A nanobody against a bacterial ArsR-type helix-turn-helix protein

The surface that the nanobody covers on this bacterial HTH arsR-type domain-containing protein combines helical faces with a strand and loop that carry neighbouring arginines. Structures and outcomes here are computed rather than measured, with each mutation's effect inferred from how a structure prediction model rates the interface.

Target sequence: MPGAADLPHPERSEIELTAVLFALSDPERLSIARQLVDGPLDMASCHATDPNLPKSTKSHFMKVLREAGVIRNDPNGRRRLLTLRREDLDTKFPGLLEAVLGSPEV

Starting nanobody: QVKLEESGGGLVQAGGSLRLSCAASGSLDDMDLVGWFRQAPGKEREFVADIRWSGGSTYYADSVKGRFTIYRDNYKNTVYLQMNSLKPEDTAVYYCNAFEEDSFDSYWGQGTQVTVSS

The predicted pose of the binder on its target:
């Protein structure tokens, strides 16, 4: 296939509240979601982790967020484009993202 | 651990040329994509061009296609960006990036300023 491979994402109907809350319960994963509030980012440009964290920690965080339905990780040419699934989450859980992502960092 | 150091930035008039260099302090053999991003003041960092380290294929953002050329020197562990026909909208800090596709880890240089005057 040309470009980067498609990854599985839950359909809107498959997104579970508890999975979303778990995915956002970690400071690093929450920070990733917050970076995407203003629009999509190239994977390389998303600052996912403390630079002293173990290798592959970023890919794990992205997997947790993706499988929960918080973000999409789509091919963009041969790179990865990250997007926040705002429309899906606002539809299923009105007010959740505004409350979680609009709050000042603690 | 790969360290990247950019050089070659500067002030140039519109229509001019510059060549950026990115020297790596370690092997790039474990990297999948090596290339350049840029960030203008008040804007998000955007993709410019890269080389797939295995095989050497190149890819360019539409905004620079035909004007910029990326190439490498494997012996020096160095990637170059030849920038021709520069425009004021090319003004930005240019960052070298090495990217691992499996881990999603990135390595960044400190950046080199390019300023294109009208």
């Amino acid at each position: 296939m040309p470009g980067a491979a498609d990854l599985p994402h839950p359909e809107r109907s498959e997104i579970e509240l508890t999975a979303v809350l778990f995915a956002l319960s970690d400071p690093e994963r929450l920070s990733i979601a917050r970076q995407l509030v203003d629009g999509p980012l190239d994977m390389a440009s998303c600052h996912a982790t403390d630079p002293n964290l173990p290798k592959s920690t970023k890919s794990h965080f992205m997997k947790v967020l993706r499988e929960a339905g918080v973000i999409r990780n789509d091919p963009n040419g041969r790179r990865r484009l990250l997007t926040l699934r705002r429309e899906d989450l606002d539809t299923k859980f009105p007010g959740l993202l505004e409350a979680v992502l609009g709050s000042p960092e603690v | 651990q790969v360290k990247l150091e950019e050089s070659g930035g500067g002030l140039v008039q519109a229509g001019g040329s510059l060549r950026l260099s990115c020297a790596a302090s370690g092997s790039l053999d474990d990297m999948d994509l090596v290339g350049w991003f840029r960030q203008a003041p008040g804007k998000e960092r955007e993709f410019v061009a890269d080389i797939r380290w295995s095989g050497g294929s190149t890819y360019y953002a539409d905004s620079v296609k035909g004007r910029f050329t990326i190439y490498r020197d494997n012996y020096k562990n160095t990637v170059y960006l030849q920038m021709n026909s520069l425009k004021p909208e090319d003004t930005a800090v240019y960052y070298c990036n090495a990217f691992e596709e499996d881990s999603f880890d990135s390595y960044w240089g400190q950046g080199t300023q390019v300023t294109v005057s009208s």

Numbering is sequential along each chain and follows no antibody scheme. Every mutant alters the nanobody and is compared with the reference, the best design so far.

(1) Leu33Phe in CDR1 accompanies Phe104Leu in CDR3. Leu33 rests against target Arg78 and Arg79, while Phe104 lies among target Met43, Lys58, Ser59 and Met62, with a backbone hydrogen bond to Lys58. The pair is expected to reduce affinity greatly, and no reliable binding mode emerges. Crowding at 33 or lost aromatic surface at 104 could be responsible.

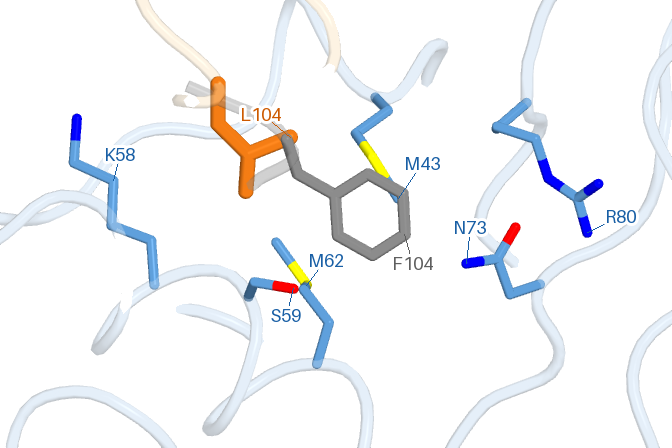
Phe104Leu near target Met43, Lys58, Ser59 and Met62, with the old side chain gray, the new one orange and target residues blue. These views use one predicted model apiece and draw its polar contacts as dashes; the text follows the consensus of the predictions, so the two can differ.

(2) Asn97Gly removes a CDR3 side chain that only grazes target Ala44 and Arg79. A large loss of affinity is expected, and the nanobody's placement becomes uncertain. Such light contacts hardly explain this, though the asparagine may support the base of the loop.

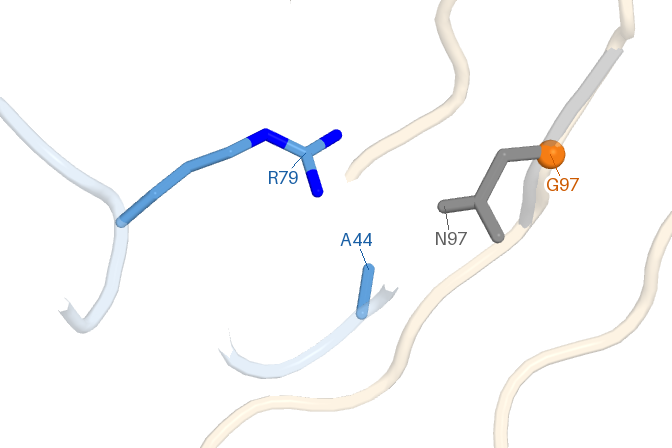
Asn97Gly laid onto the reference pose, with target Ala44 and Arg79.

(3) Asp50Val replaces a CDR2 residue that forms salt bridges with target Arg78 and Arg79 and a backbone hydrogen bond to Arg78. Affinity is expected to fall sharply. The model finds no convincing complex, probably because valine cannot offset the arginines' positive charge.

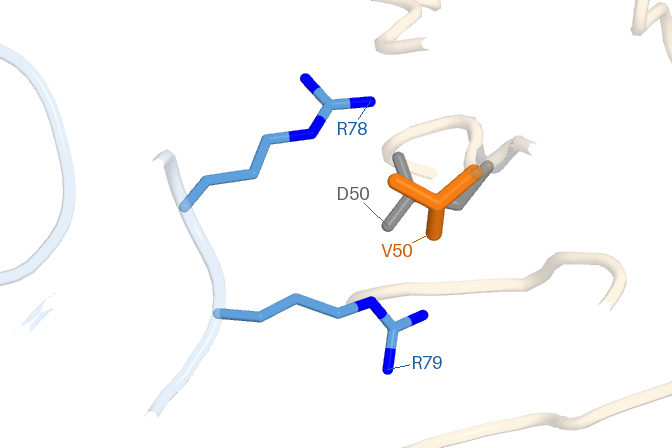
Asp50Val superimposed on the reference pose, with target Arg78 and Arg79.

(4) Ser57Asn alters a CDR2 residue that hydrogen-bonds to target Arg78 through both backbone and side chain. Expected affinity is essentially unchanged, so the reference stays. Asparagine keeps these bonds, suggesting that either small polar residue serves.

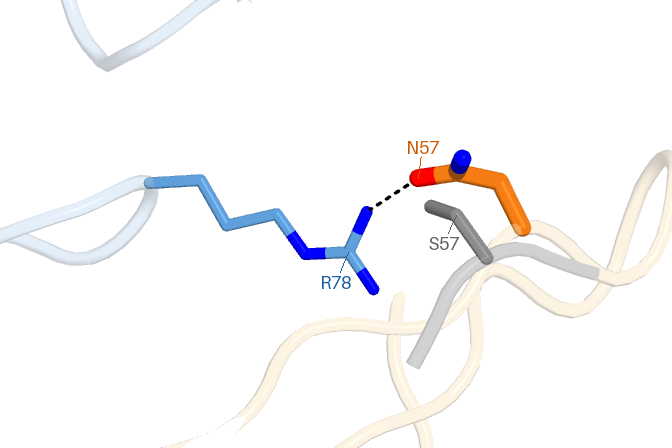
Ser57Asn beside target Arg78.

(5) Ser103Thr adds a methyl group to a CDR3 residue whose backbone hydrogen-bonds to that of target Ser59. The mutation is expected to enhance affinity and is carried forward. Threonine retains the bond and also meets target Ser56, a modest addition of packing that plausibly explains the gain.

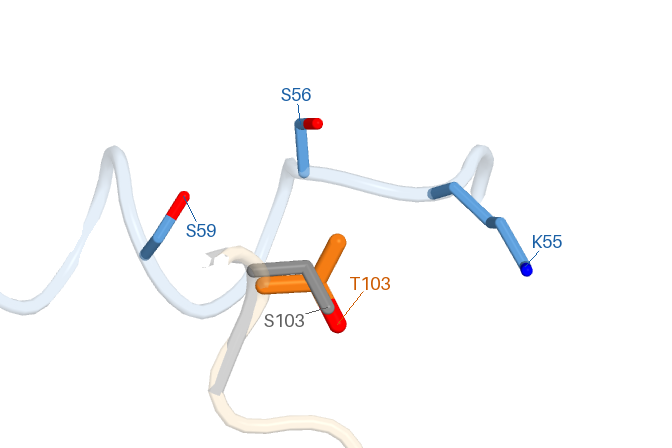
Ser103Thr with target Lys55, Ser56 and Ser59.

(6) Ser106Phe changes a CDR3 serine that sits against target Ala44 and hydrogen-bonds to its backbone. This is expected to reduce affinity severely. No dependable pose remains, presumably because the ring lacks the hydroxyl and is too bulky for so close an approach.

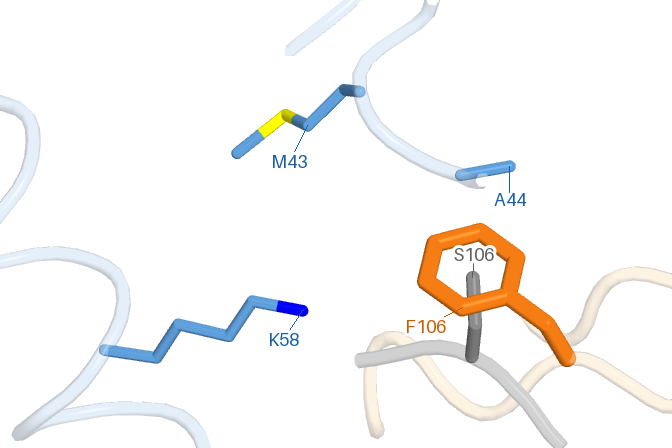
Ser106Phe with target Met43, Ala44 and Lys58.

(7) Phe104Trp and Tyr107Trp enlarge CDR3 aromatics, the former lying against target Met43, Lys58, Ser59 and Met62, the latter brushing target Lys55. Much lower affinity is expected. Trp104 keeps Met43, Met62 and the backbone bond, but trades packing with Lys58 and Ser59 for target Leu7, Asn73 and Arg80. Trp107 makes no lasting contact. Elsewhere, nanobody Asp105 meets Lys55, and Thr103 leaves target Ser56. The larger ring at 104 may displace the loop, although neither mutation is tested alone.

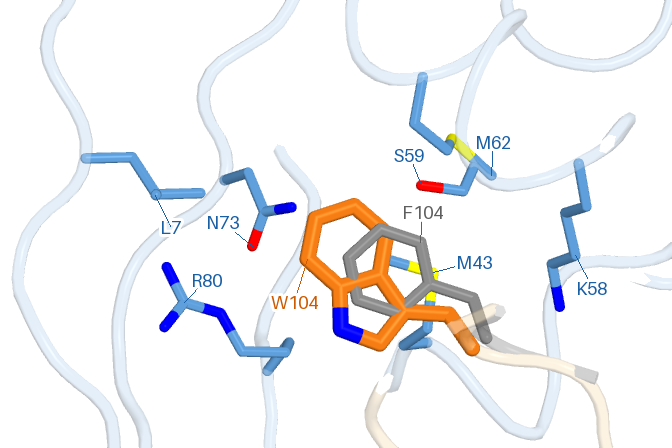
Phe104Trp among target Leu7, Met43, Lys58, Ser59, Met62, Asn73 and Arg80.

(8) Asn97Asp introduces a negative charge where the asparagine lightly touches target Ala44 and Arg79. The mutant is expected to reduce affinity greatly and has no well-defined pose. A nearby arginine thus does not guarantee that an acid will fit. Together with the glycine result, this suggests that the neutral amide itself matters.

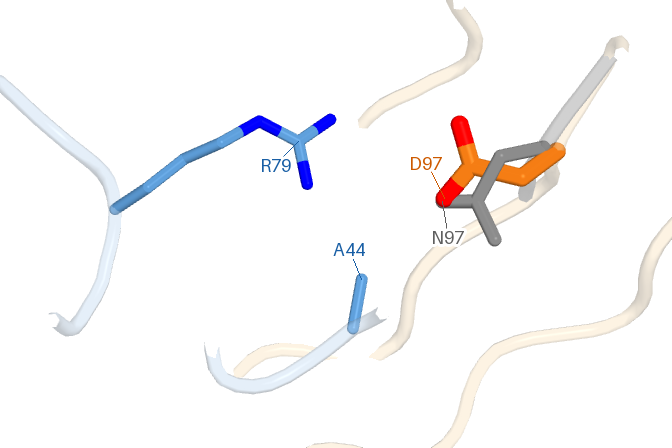
Asn97Asp laid onto the reference pose, with target Ala44 and Arg79.

(9) Phe99Leu exchanges the CDR3 ring that covers target Met43 and Ala44 for an aliphatic side chain. A steep drop in affinity is expected, with no trustworthy arrangement of the complex. Leucine perhaps loses the ring's packing while offering no other interaction in return.

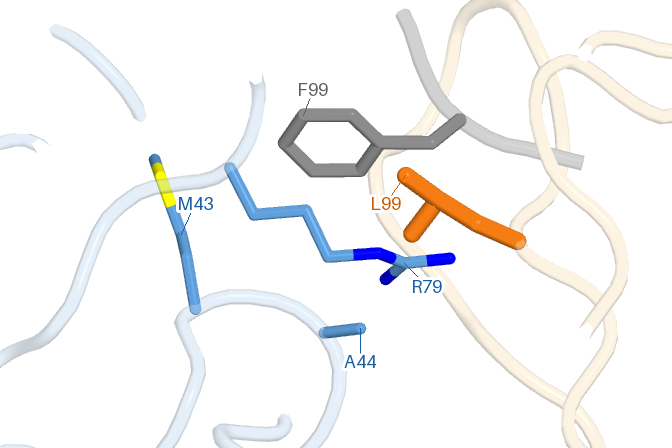
Phe99Leu with target Met43, Ala44 and Arg79.

(10) Phe99Gln puts an amide in place of the same ring over target Met43 and Ala44. It is expected to leave affinity about level and is not retained. The pose shifts: glutamine keeps Ala44, releases Met43 and hydrogen-bonds to target Arg79. Nanobody Glu100 switches its salt bridge from target Lys55 to Lys58, Thr103 moves from target Ser56 to Lys58, and Asp102 replaces Thr103 in bonding to target Ser59. These polar contacts, which leucine does not produce, may compensate for the missing ring.

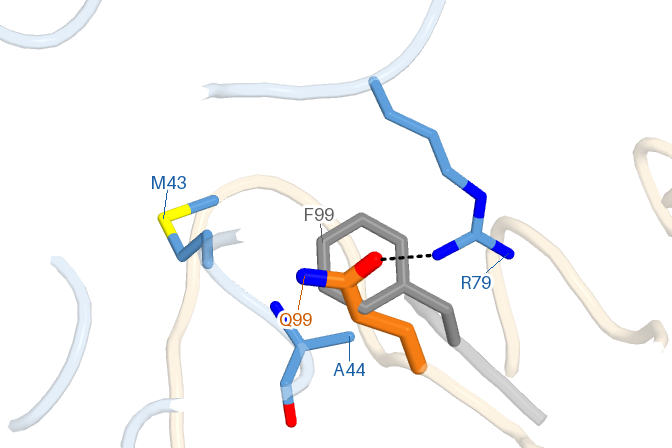
Phe99Gln with target Met43, Ala44 and Arg79.

(11) Glu101Leu and Phe104Tyr both lie in CDR3, where Glu101 skims target Arg78 and Phe104 contacts target Met43, Lys58, Ser59 and Met62. Together they are expected to enhance affinity, and this mutant becomes the reference. Leu101 remains marginal to the interface, whereas Tyr104 preserves the phenylalanine's contacts and adds a hydrogen bond to target Asn73. That bond is an attractive explanation, but the mutations' contributions cannot be separated.

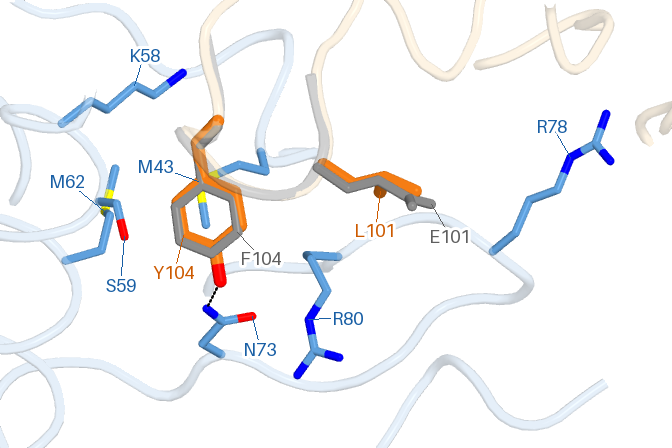
Phe104Tyr and Glu101Leu with target Met43, Lys58, Ser59, Met62, Asn73, Arg78 and Arg80.

(12) Leu33Gln is paired with Tyr59Asn in CDR2. Leu33 lies along target Arg78 and Arg79, and Tyr59 makes glancing contact with Arg78. Expected affinity falls far below that of the reference, and the docking is unresolved. Either mutation could remove nonpolar support for the arginines. Both mutants altering Leu33 fare badly, but each carries another change.

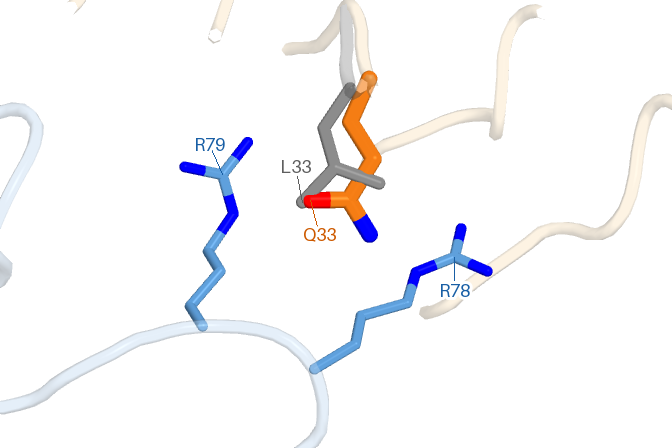
Leu33Gln superimposed on the reference pose, with target Arg78 and Arg79.

(13) Glu100Asp shortens a CDR3 acid that initially forms a salt bridge with target Lys55 but scarcely reaches it in the current reference. The change is expected to enhance affinity and is adopted. Aspartate has no persistent target contact, so the contacts leave the gain unexplained. An effect on loop shape is possible.

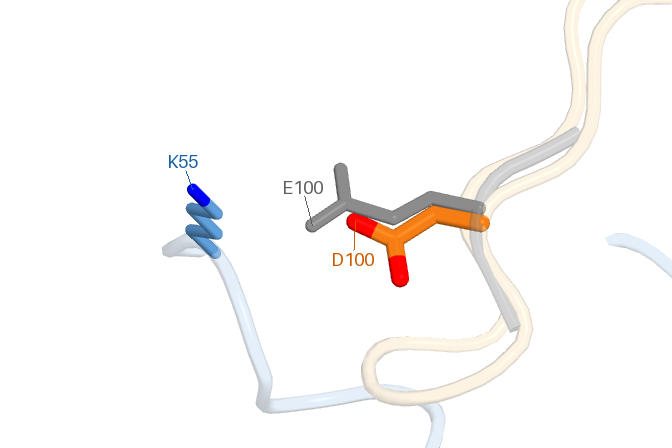
Glu100Asp and target Lys55.

(14) Asp105Ser removes a CDR3 charge at the fringe of target Lys55. No appreciable change in affinity is expected, and the aspartate is kept. Serine is equally peripheral, implying that this charge contributes little.

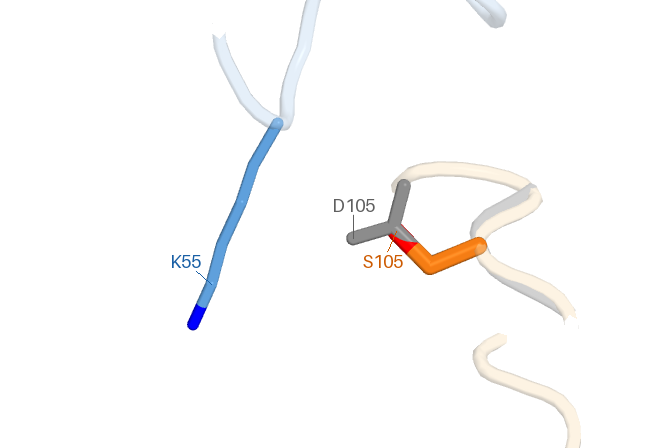
Asp105Ser and target Lys55.

(15) Gly55Asp adds an acid at a CDR2 position without stable target contact. Its expected effect on affinity is neutral, so the reference stands. The aspartate also stays clear of the target, probably too distant to benefit from the arginines.

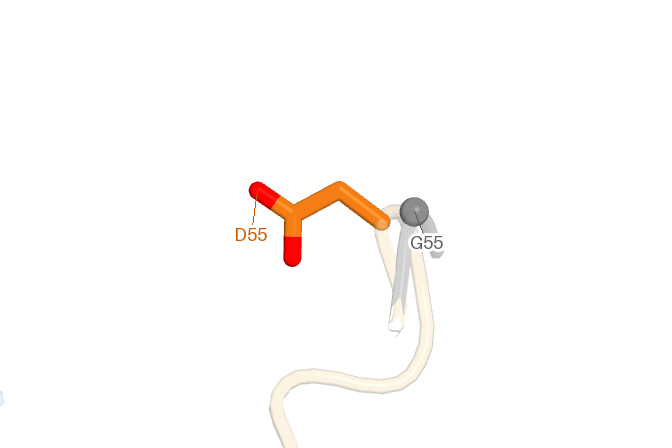
Gly55Asp, with no target residue close enough to draw.

(16) Thr58Ser in CDR2 accompanies Thr103Val. Thr58 grazes target Arg78, while Thr103 contacts target Ser56 and shares a backbone hydrogen bond with target Ser59. The combination is expected to reduce affinity substantially and yields no credible pose. Valine lacks the hydroxyl common to serine and threonine, which may matter at 103, but Thr58Ser could also be responsible.

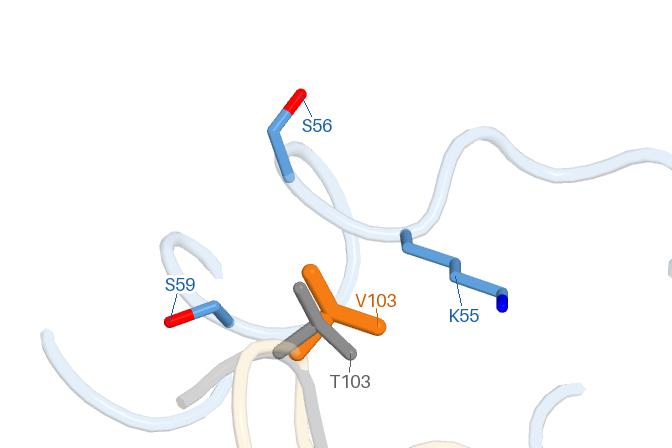
Thr103Val with target Lys55, Ser56 and Ser59.

The best design is mutant 13, which carries Glu100Asp, Glu101Leu, Ser103Thr and Phe104Tyr, all in CDR3. Its modelled interface is confident, and its expected affinity is far above that of the starting nanobody.

Final nanobody: QVKLEESGGGLVQAGGSLRLSCAASGSLDDMDLVGWFRQAPGKEREFVADIRWSGGSTYYADSVKGRFTIYRDNYKNTVYLQMNSLKPEDTAVYYCNAFDLDTYDSYWGQGTQVTVSS

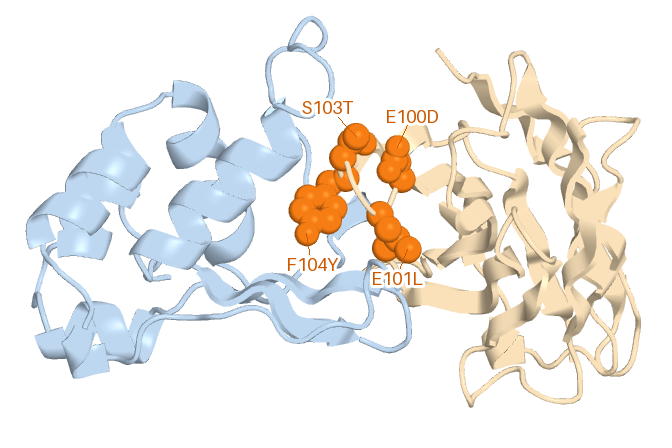
The final complex, with the target pale blue, the nanobody pale orange and side chains that differ from the start as orange spheres.

Around target Arg78 and Arg79, the predictions favor an acid at nanobody position 50, a small hydrogen-bonding residue at 57, and asparagine at 97, which bonds to Arg79 in the final model. Nanobody Leu33, Phe37, Phe47 and Tyr59 supply the surrounding packing. Target Met43 and Ala44 suit phenylalanine at nanobody position 99, with glutamine tolerated in a shifted pose, and Ala44 also suits a small hydroxyl residue at 106 alongside nanobody Trp108.

Along the target helix bearing Lys58, Ser59 and Met62, the predictions favor threonine at 103 and a single aromatic ring at 104, with tyrosine also reaching target Asn73. Aspartate is preferred to glutamate at 100 for unclear reasons, while positions 55 and 105 accept the changes tried. They disfavor valine at 50, glycine or aspartate at 97, leucine at 99 and a bulky ring at 106. Replacing Leu33, or placing valine at 103 or leucine or tryptophan at 104, also warrants caution, although that evidence comes only from paired mutations.